# Swapping residues on a nanobody against a ribonuclease P protein

The starting design was a nanobody that lay along the C-terminal helix of its target, the ribonuclease P protein component from Microbacteriaceae, and reached over to neighbouring acidic residues.

Target: MLAKANRITSADDYRVIVRRGAKVAGAHTVSYLRSRESGTDARFGFIVSKKVGTAVRRNLVRRRLKAVCHEALGDGVCDVDVVVRALPSASAADWNEIRAEVLNALERRRARASIDAASQKGE

Starting nanobody: QLQLVESGGGLVQAGGSLRLSCTASGSYAGMGWFRQGPGKEREFVAYIFLRVGITYYADSVKGRFTISRDNAKNTLYLQMNSLKSEDTAVYYCAALPRFSRSGKLVWGKGTRVTVSS

Predicted structure:
Amino acid sequence: MLAKANRITSADDYRVIVRRGAKVAGAHTVSYLRSRESGTDARFGFIVSKKVGTAVRRNLVRRRLKAVCHEALGDGVCDVDVVVRALPSASAADWNEIRAEVLNALERRRARASIDAASQKGE
Amino acid sequence: QLQLVESGGGLVQAGGSLRLSCTASGSYAGMGWFRQGPGKEREFVAYIFLRVGITYYADSVKGRFTISRDNAKNTLYLQMNSLKSEDTAVYYCAALPRFSRSGKLVWGKGTRVTVSS
Repeated sequence: MLAKANRITSADDYRVIVRRGAKVAGAHTVSYLRSRESGTDARFGFIVSKKVGTAVRRNLVRRRLKAVCHEALGDGVCDVDVVVRALPSASAADWNEIRAEVLNALERRRARASIDAASQKGE
Repeated sequence: QLQLVESGGGLVQAGGSLRLSCTASGSYAGMGWFRQGPGKEREFVAYIFLRVGITYYADSVKGRFTISRDNAKNTLYLQMNSLKSEDTAVYYCAALPRFSRSGKLVWGKGTRVTVSS
């Protein structure tokens, strides 16, 4: 379960993050990432439209995506706003596949910066 | 606190194979290998995200090197096949701590690999 401090609640924030955030597309989700000021918590938002399925299906997908993002908080993800959009295929997809692509999107951002810095002197 | 100890370096002929090991303790999001050849800047070799097993490789090593992790032994491996003289370097194990907000890697001391012609 995501704490209140880790939720994106503003419609304007959702719109800006989706429009201007870095986009990471997977087979069943698209993640949009916006950097936050250093020393801040991560915040998460979810877009699960009627195209994903019935209300029961959408609520299940939303609950599972929230659980993945909570897992990512435990791994140290911070300083970022993330909106995760479920694609229509998410309702029938293997949950482990969805989990892996969302975690990869979140962890890749942090790890890539560290890898790039470690591979170059001062650049 | 992470402590990383590499092993498995040595002298090997071109075309040969070598497996590097890195033992680690602590909690980390991912681990990888970097190398620094004579007179060169340190460069990325391979990385694995431990939670999901997804791997990345530098283009220069794709198809020849394989990174893997034995969770039971807390050991990271780099299997290096079809070695070339250009692979001569000190190889460093590195880890990204799980709760690090800085993104700074923790480094081992390195193990030397020499590929002779």

The binder's Phe34, Phe44, Tyr47, Phe49 and Trp107 covered the target helix from Glu107 to Ala118, while its Arg51, Arg98 and Arg101 formed salt bridges. All structures and outcomes here were computed, by predicting each complex and scoring its interface, rather than measured.

Each variant was built on the best design so far, called the template. Swaps are always in the binder, and target residues are labelled as such.

## 1. Arg51 to Lys, Arg98 to Tyr, Ser100 to His, Leu105 to Tyr

Arg51 paired with target Glu71 and Asp75, and Arg98 shared that aspartate. Ser100's backbone hydrogen-bonded to target Arg110, and Leu105 touched target Ser114.

The variant scored below the template and could not be placed reliably. Disturbed salt bridges are a plausible cause, though no swap was isolated.

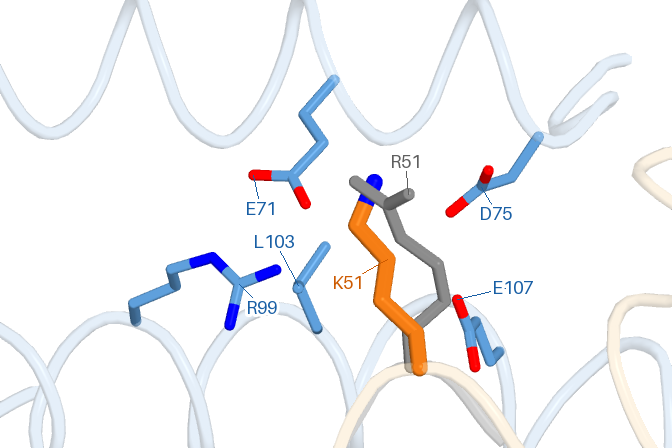
Arg51 to Lys overlaid on the earlier pose, with the old side chain gray, the new one orange, and target residues including Glu71 and Asp75 blue. In every panel, a dashed line is a polar contact in that particular model; the text follows the consensus of the predictions, so the two can differ.

## 2. Arg51 to Ala, Ile54 to Gly, Gly103 to Pro

Besides its salt bridges, Arg51 sat near the like-charged target Arg99. Ile54 touched target Asn104, and Gly103's backbone bonded to target Ser114.

This scored level with the template, which stayed. Ala51 made little contact and Gly54 nothing lasting, while Pro103 kept the bond and added packing. Relieved repulsion may have offset the lost bridges.

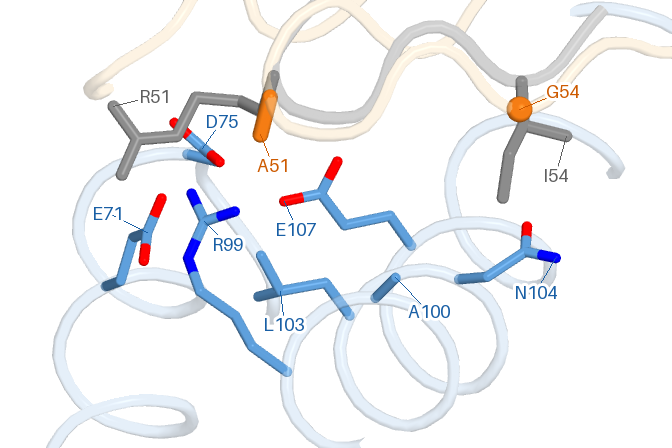
Arg51 to Ala and Ile54 to Gly near target Glu71, Asp75, Arg99 and Asn104.

## 3. Ala29 to Gln, Leu96 to Tyr, Arg98 to Asn

Ala29 grazed target Glu107 and Arg110, Leu96 rested on target Arg110 and Ala111, and Arg98 held target Gly74 through Gly76.

The result scored far below the template, with no dependable pose. Crowding at 29 and 96, or the lost charge at 98, could be responsible.

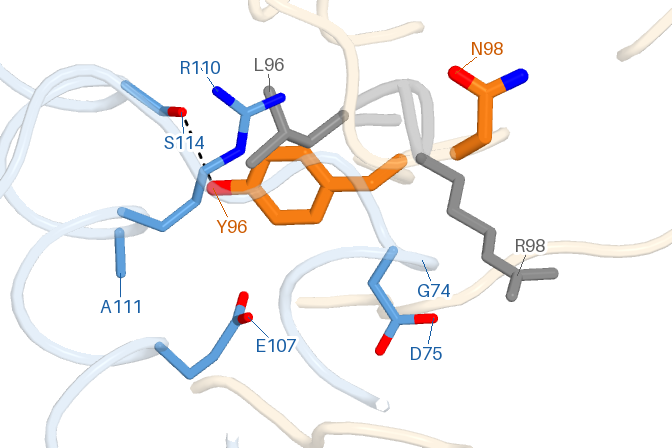
Leu96 to Tyr and Arg98 to Asn near target Asp75, Arg110 and Ala111.

## 4. Ala29 to Ser, Arg51 to Ala, Leu96 to Val

Ala29 and Leu96 both bordered target Arg110, while Arg51 bridged target Glu71 and Asp75.

Together these swaps scored far below the template, leaving the placement uncertain. Ala51 had been tolerated in variant 2, so suspicion falls on the other swaps or the combination.

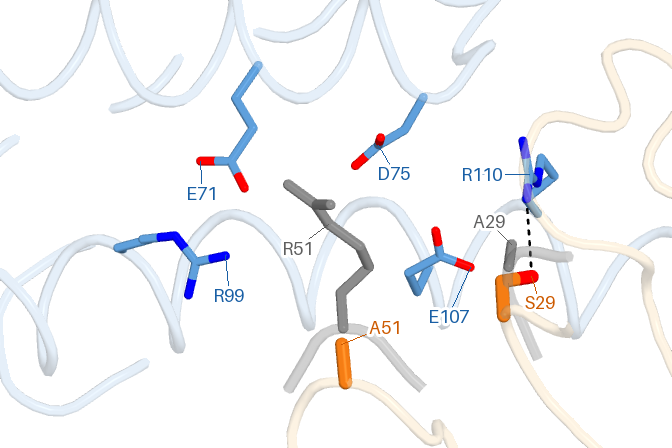
Arg51 to Ala and Ala29 to Ser near target Glu71, Asp75 and Arg110.

## 5. Val52 to Thr, Gly103 to Pro

Val52 lay against target Ala100 and Leu103, and Gly103 bonded to target Ser114.

The variant scored about even with the template and was not kept. Thr52 met target Asn104 instead, and Pro103 again added packing, but Tyr56 lost its hydrogen bond to that asparagine. Gains and losses may have cancelled.

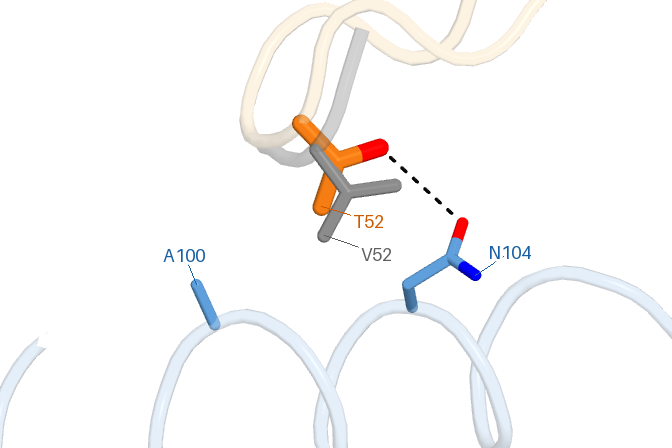
Val52 to Thr near target Ala100 and Asn104, with the old binder overlaid on the new pose.

## 6. Phe99 to Gly

Phe99 leaned on target Gly74.

This single swap scored above the template and was carried forward. Gly99 formed a backbone-to-backbone hydrogen bond with target Asp75, and Arg101 gained contact with target Gly76. Glycine's small size and flexibility probably let the loop settle closer.

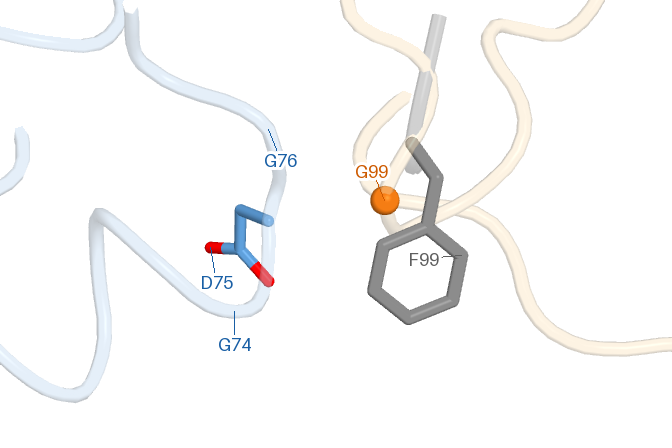
Phe99 to Gly beside target Gly74, Asp75 and Gly76.

## 7. Tyr47 to Lys

Tyr47 covered target Ala111 and Ile115 and hydrogen-bonded to target Glu107.

Lysine scored far below the template, and no convincing pose emerged. A flexible, charged side chain is probably a poor substitute for a ring on this nonpolar patch.

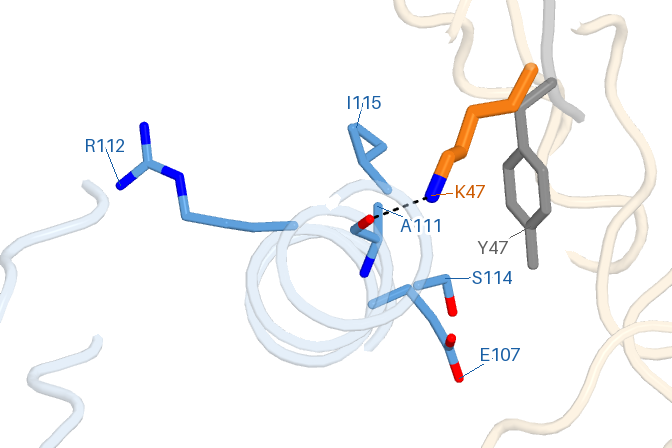
Tyr47 to Lys facing target Glu107, Ala111 and Ile115.

## 8. Val52 to Arg, Arg98 to His

Val52 touched target Ala100 and Leu103, and Arg98 paired with target Asp75.

The pair scored below the template. Arg52 gained bonds to target Asn104 and Glu107 but approached target Arg99, while His98 only brushed the aspartate. Repulsion and the lost salt bridge may have outweighed the gains.

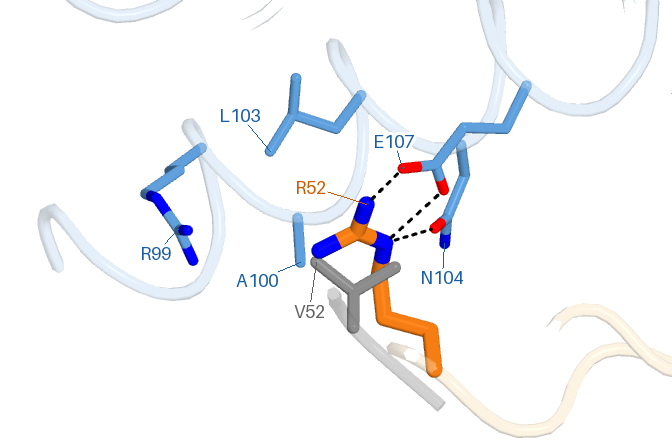
Val52 to Arg among target Arg99, Asn104 and Glu107.

## 9. Arg51 to Trp, Arg101 to His

Arg51 bridged target Glu71 and Asp75. Arg101 gripped the target's loops, bonding to the Thr40 backbone, pairing with Asp41 and touching Gly76 and Cys78.

This variant scored far below the template and had no trustworthy placement. Neither ring offers arginine's reach or reliable charge, which may explain the drop.

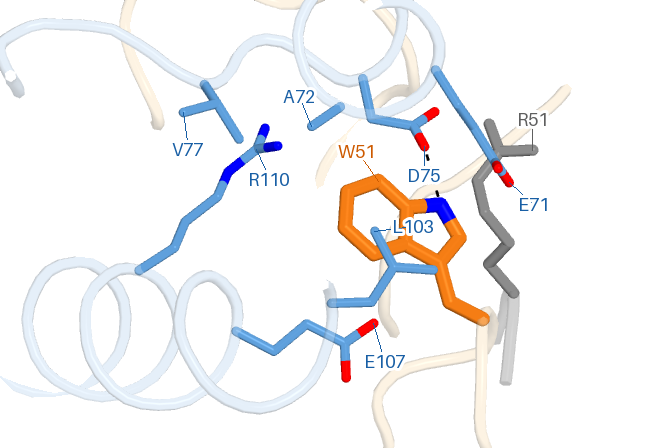
Arg51 to Trp near target Glu71, Asp75 and Leu103.

## 10. Ile54 to Asn, Gly103 to Pro, Lys104 to Glu

Ile54 touched target Asn104, Gly103 bonded to target Ser114, and Lys104 had no regular partner.

Scoring above the template, this variant replaced it. Asn54 hydrogen-bonded to target Asn104, and Pro103 added contact with target Ala113. The binder's Glu104 stayed unpaired, although its charge may suit this arginine-rich target. The credit cannot be divided.

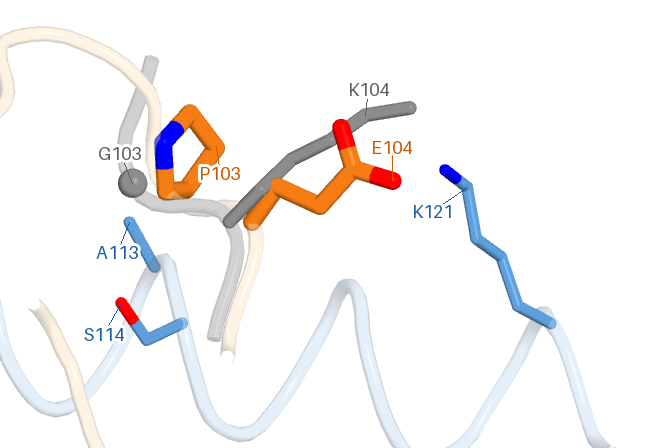
Gly103 to Pro and Lys104 to Glu near target Ala113, Ser114 and Lys121.

## 11. Phe49 to Leu, Arg51 to Pro, Leu105 to Glu

Phe49 rested on target Glu107, Arg51 still held its salt bridges, and Leu105 touched target Ser114.

The combination scored far below the template, without a reliable pose. Proline may have distorted its loop, though losing the ring or adding a charge could also matter.

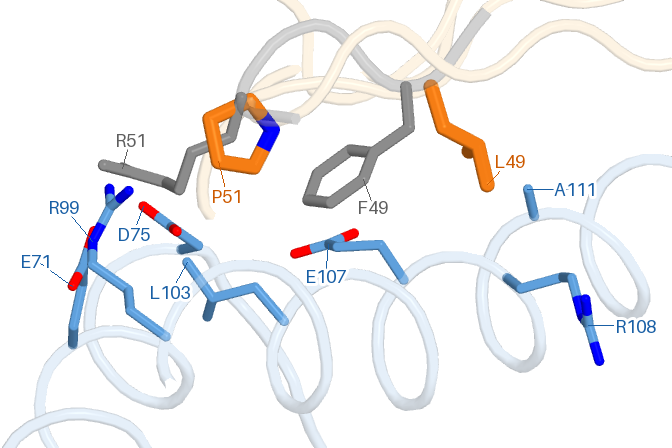
Phe49 to Leu and Arg51 to Pro near target Glu71, Asp75 and Glu107.

## 12. Gly30 to Met, Leu105 to Asn

Gly30 made no lasting contact, and Leu105 sat against target Ser114.

These swaps scored above the template and were both kept. Met30 reached target Arg110 and Ala111, while Asn105 and Tyr47 hydrogen-bonded to target Ser114. Filling space and giving the serine polar partners could each have helped.

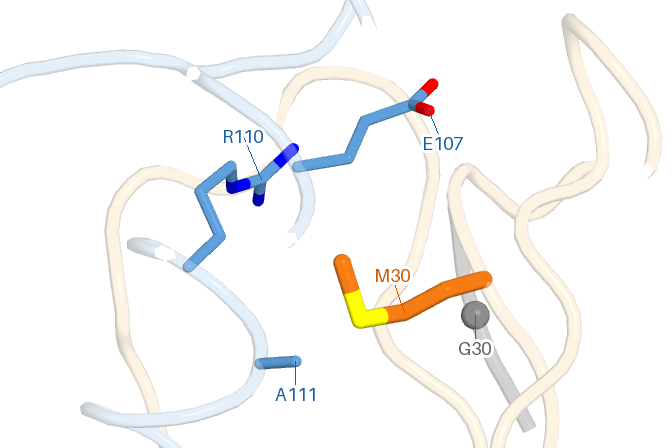
Gly30 to Met beside target Glu107, Arg110 and Ala111.

## 13. Tyr47 to Pro, Arg101 to Ser

Tyr47 engaged target Ala111 and Ser114, and Arg101 held the loops around target Asp41 and Cys78.

The variant scored far below the template, and the binder shifted. Pro47 lost touch with the target, and Ser101 made only glancing contacts. Both swaps probably removed anchors.

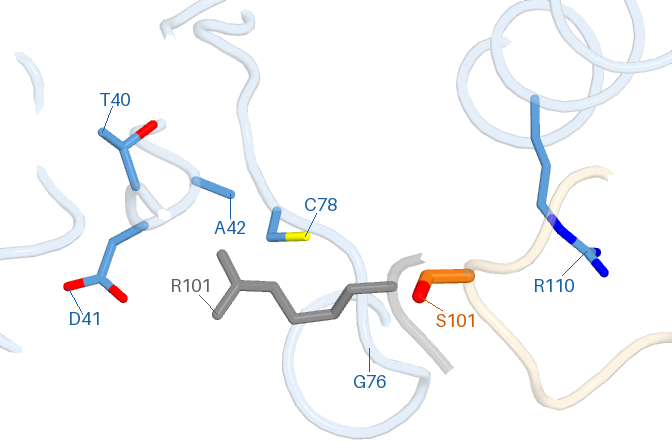
Arg101 to Ser near target Thr40, Asp41, Gly76 and Cys78.

## 14. Arg51 to Ala, Val52 to Thr, Asn54 to Gly

Arg51 lay among target Glu71, Asp75 and Arg99. Val52 touched target Ala100 and Leu103, and Asn54 bonded to target Asn104.

This set scored above the template and took its place. Ala51's backbone bonded to target Arg99, Thr52 hydrogen-bonded to target Glu107, and Gly54 had no stable partner. Each swap had appeared in a neutral variant, so the benefit probably depended on their combination or the updated template.

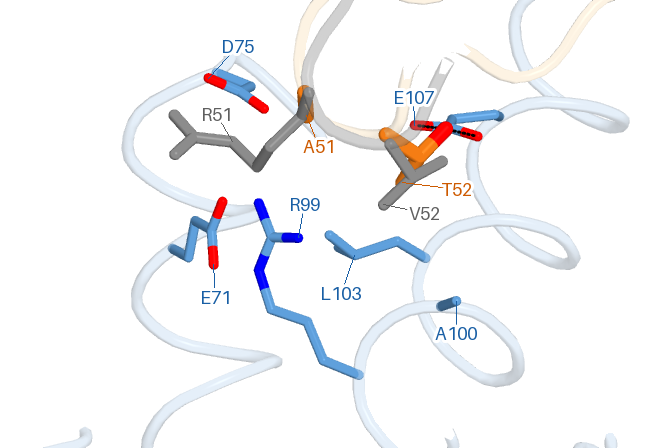
Arg51 to Ala and Val52 to Thr near target Arg99, Leu103 and Glu107.

## 15. Ala29 to Ser, Leu50 to Ala, Tyr56 to Met, Leu96 to Ile

Ala29 and Leu96 grazed target Arg110, Leu50 had no consistent contact, and Tyr56 covered target Arg108, Ala111 and Ile115.

The variant scored above the template and was adopted. Ser29 hydrogen-bonded to target Arg110, which Met30 also touched again, while the other new residues made little or no contact. The new bond may have helped, but Ser29 had not been enough in variant 4.

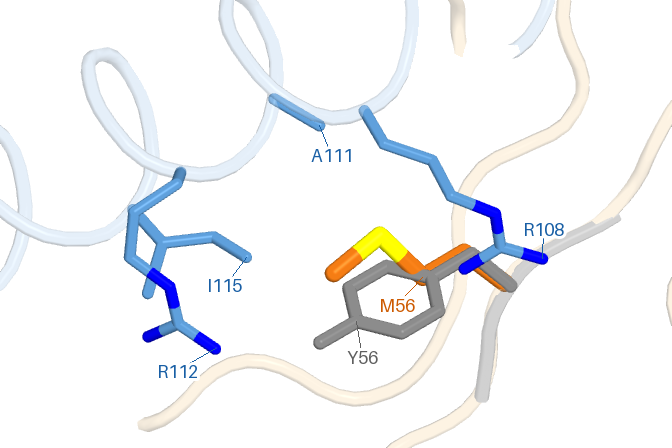
Tyr56 to Met near target Arg108, Ala111, Arg112 and Ile115.

## 16. Tyr47 to Met, Thr52 to Ile, Arg101 to Ile

Tyr47 bonded to target Ser114, Thr52 to target Glu107, and Arg101 to target Thr40 and Asp41.

These swaps scored far below the template. All the replacements still touched the target, but those polar bonds vanished, suggesting that nonpolar contact could not make up for them.

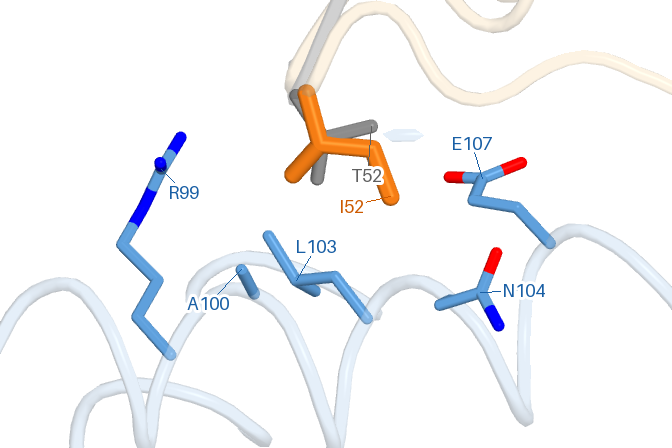
Thr52 to Ile near target Ala100, Leu103, Asn104 and Glu107.

## The best design and what the target wants

Variant 15 was the overall best, scoring far above the start with a confidently predicted interface.

Final nanobody: QLQLVESGGGLVQAGGSLRLSCTASGSYSMMGWFRQGPGKEREFVAYIFAATGGTMYADSVKGRFTISRDNAKNTLYLQMNSLKSEDTAVYYCAAIPRGSRSPENVWGKGTRVTVSS

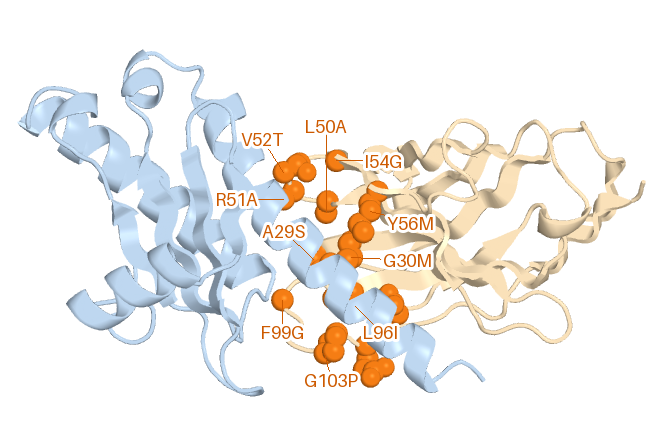
The final complex, with the target pale blue, the binder pale orange, and side chains changed from the start as orange spheres.

The predictions favor aromatic cover along the target helix, most clearly Tyr47. Phe34, Phe44, Phe49 and Trp107 also lined it but were never tested alone. They also favor Arg98 against target Asp75 and Arg101 against target Asp41, although both were only changed alongside other swaps. Between those arginines, Gly99 was the only gain isolated to one swap.

Grouped swaps support small polar residues aimed at the helix: Ser29 at target Arg110, Thr52 at target Glu107 and Asn105 at target Ser114. Met30 and Pro103 supplied packing, and alanine sufficed at 51, beside target Arg99.

The predictions disfavor lysine at 47 and combinations that strip away Tyr47, Arg98 or Arg101, even when the replacements still touch the target.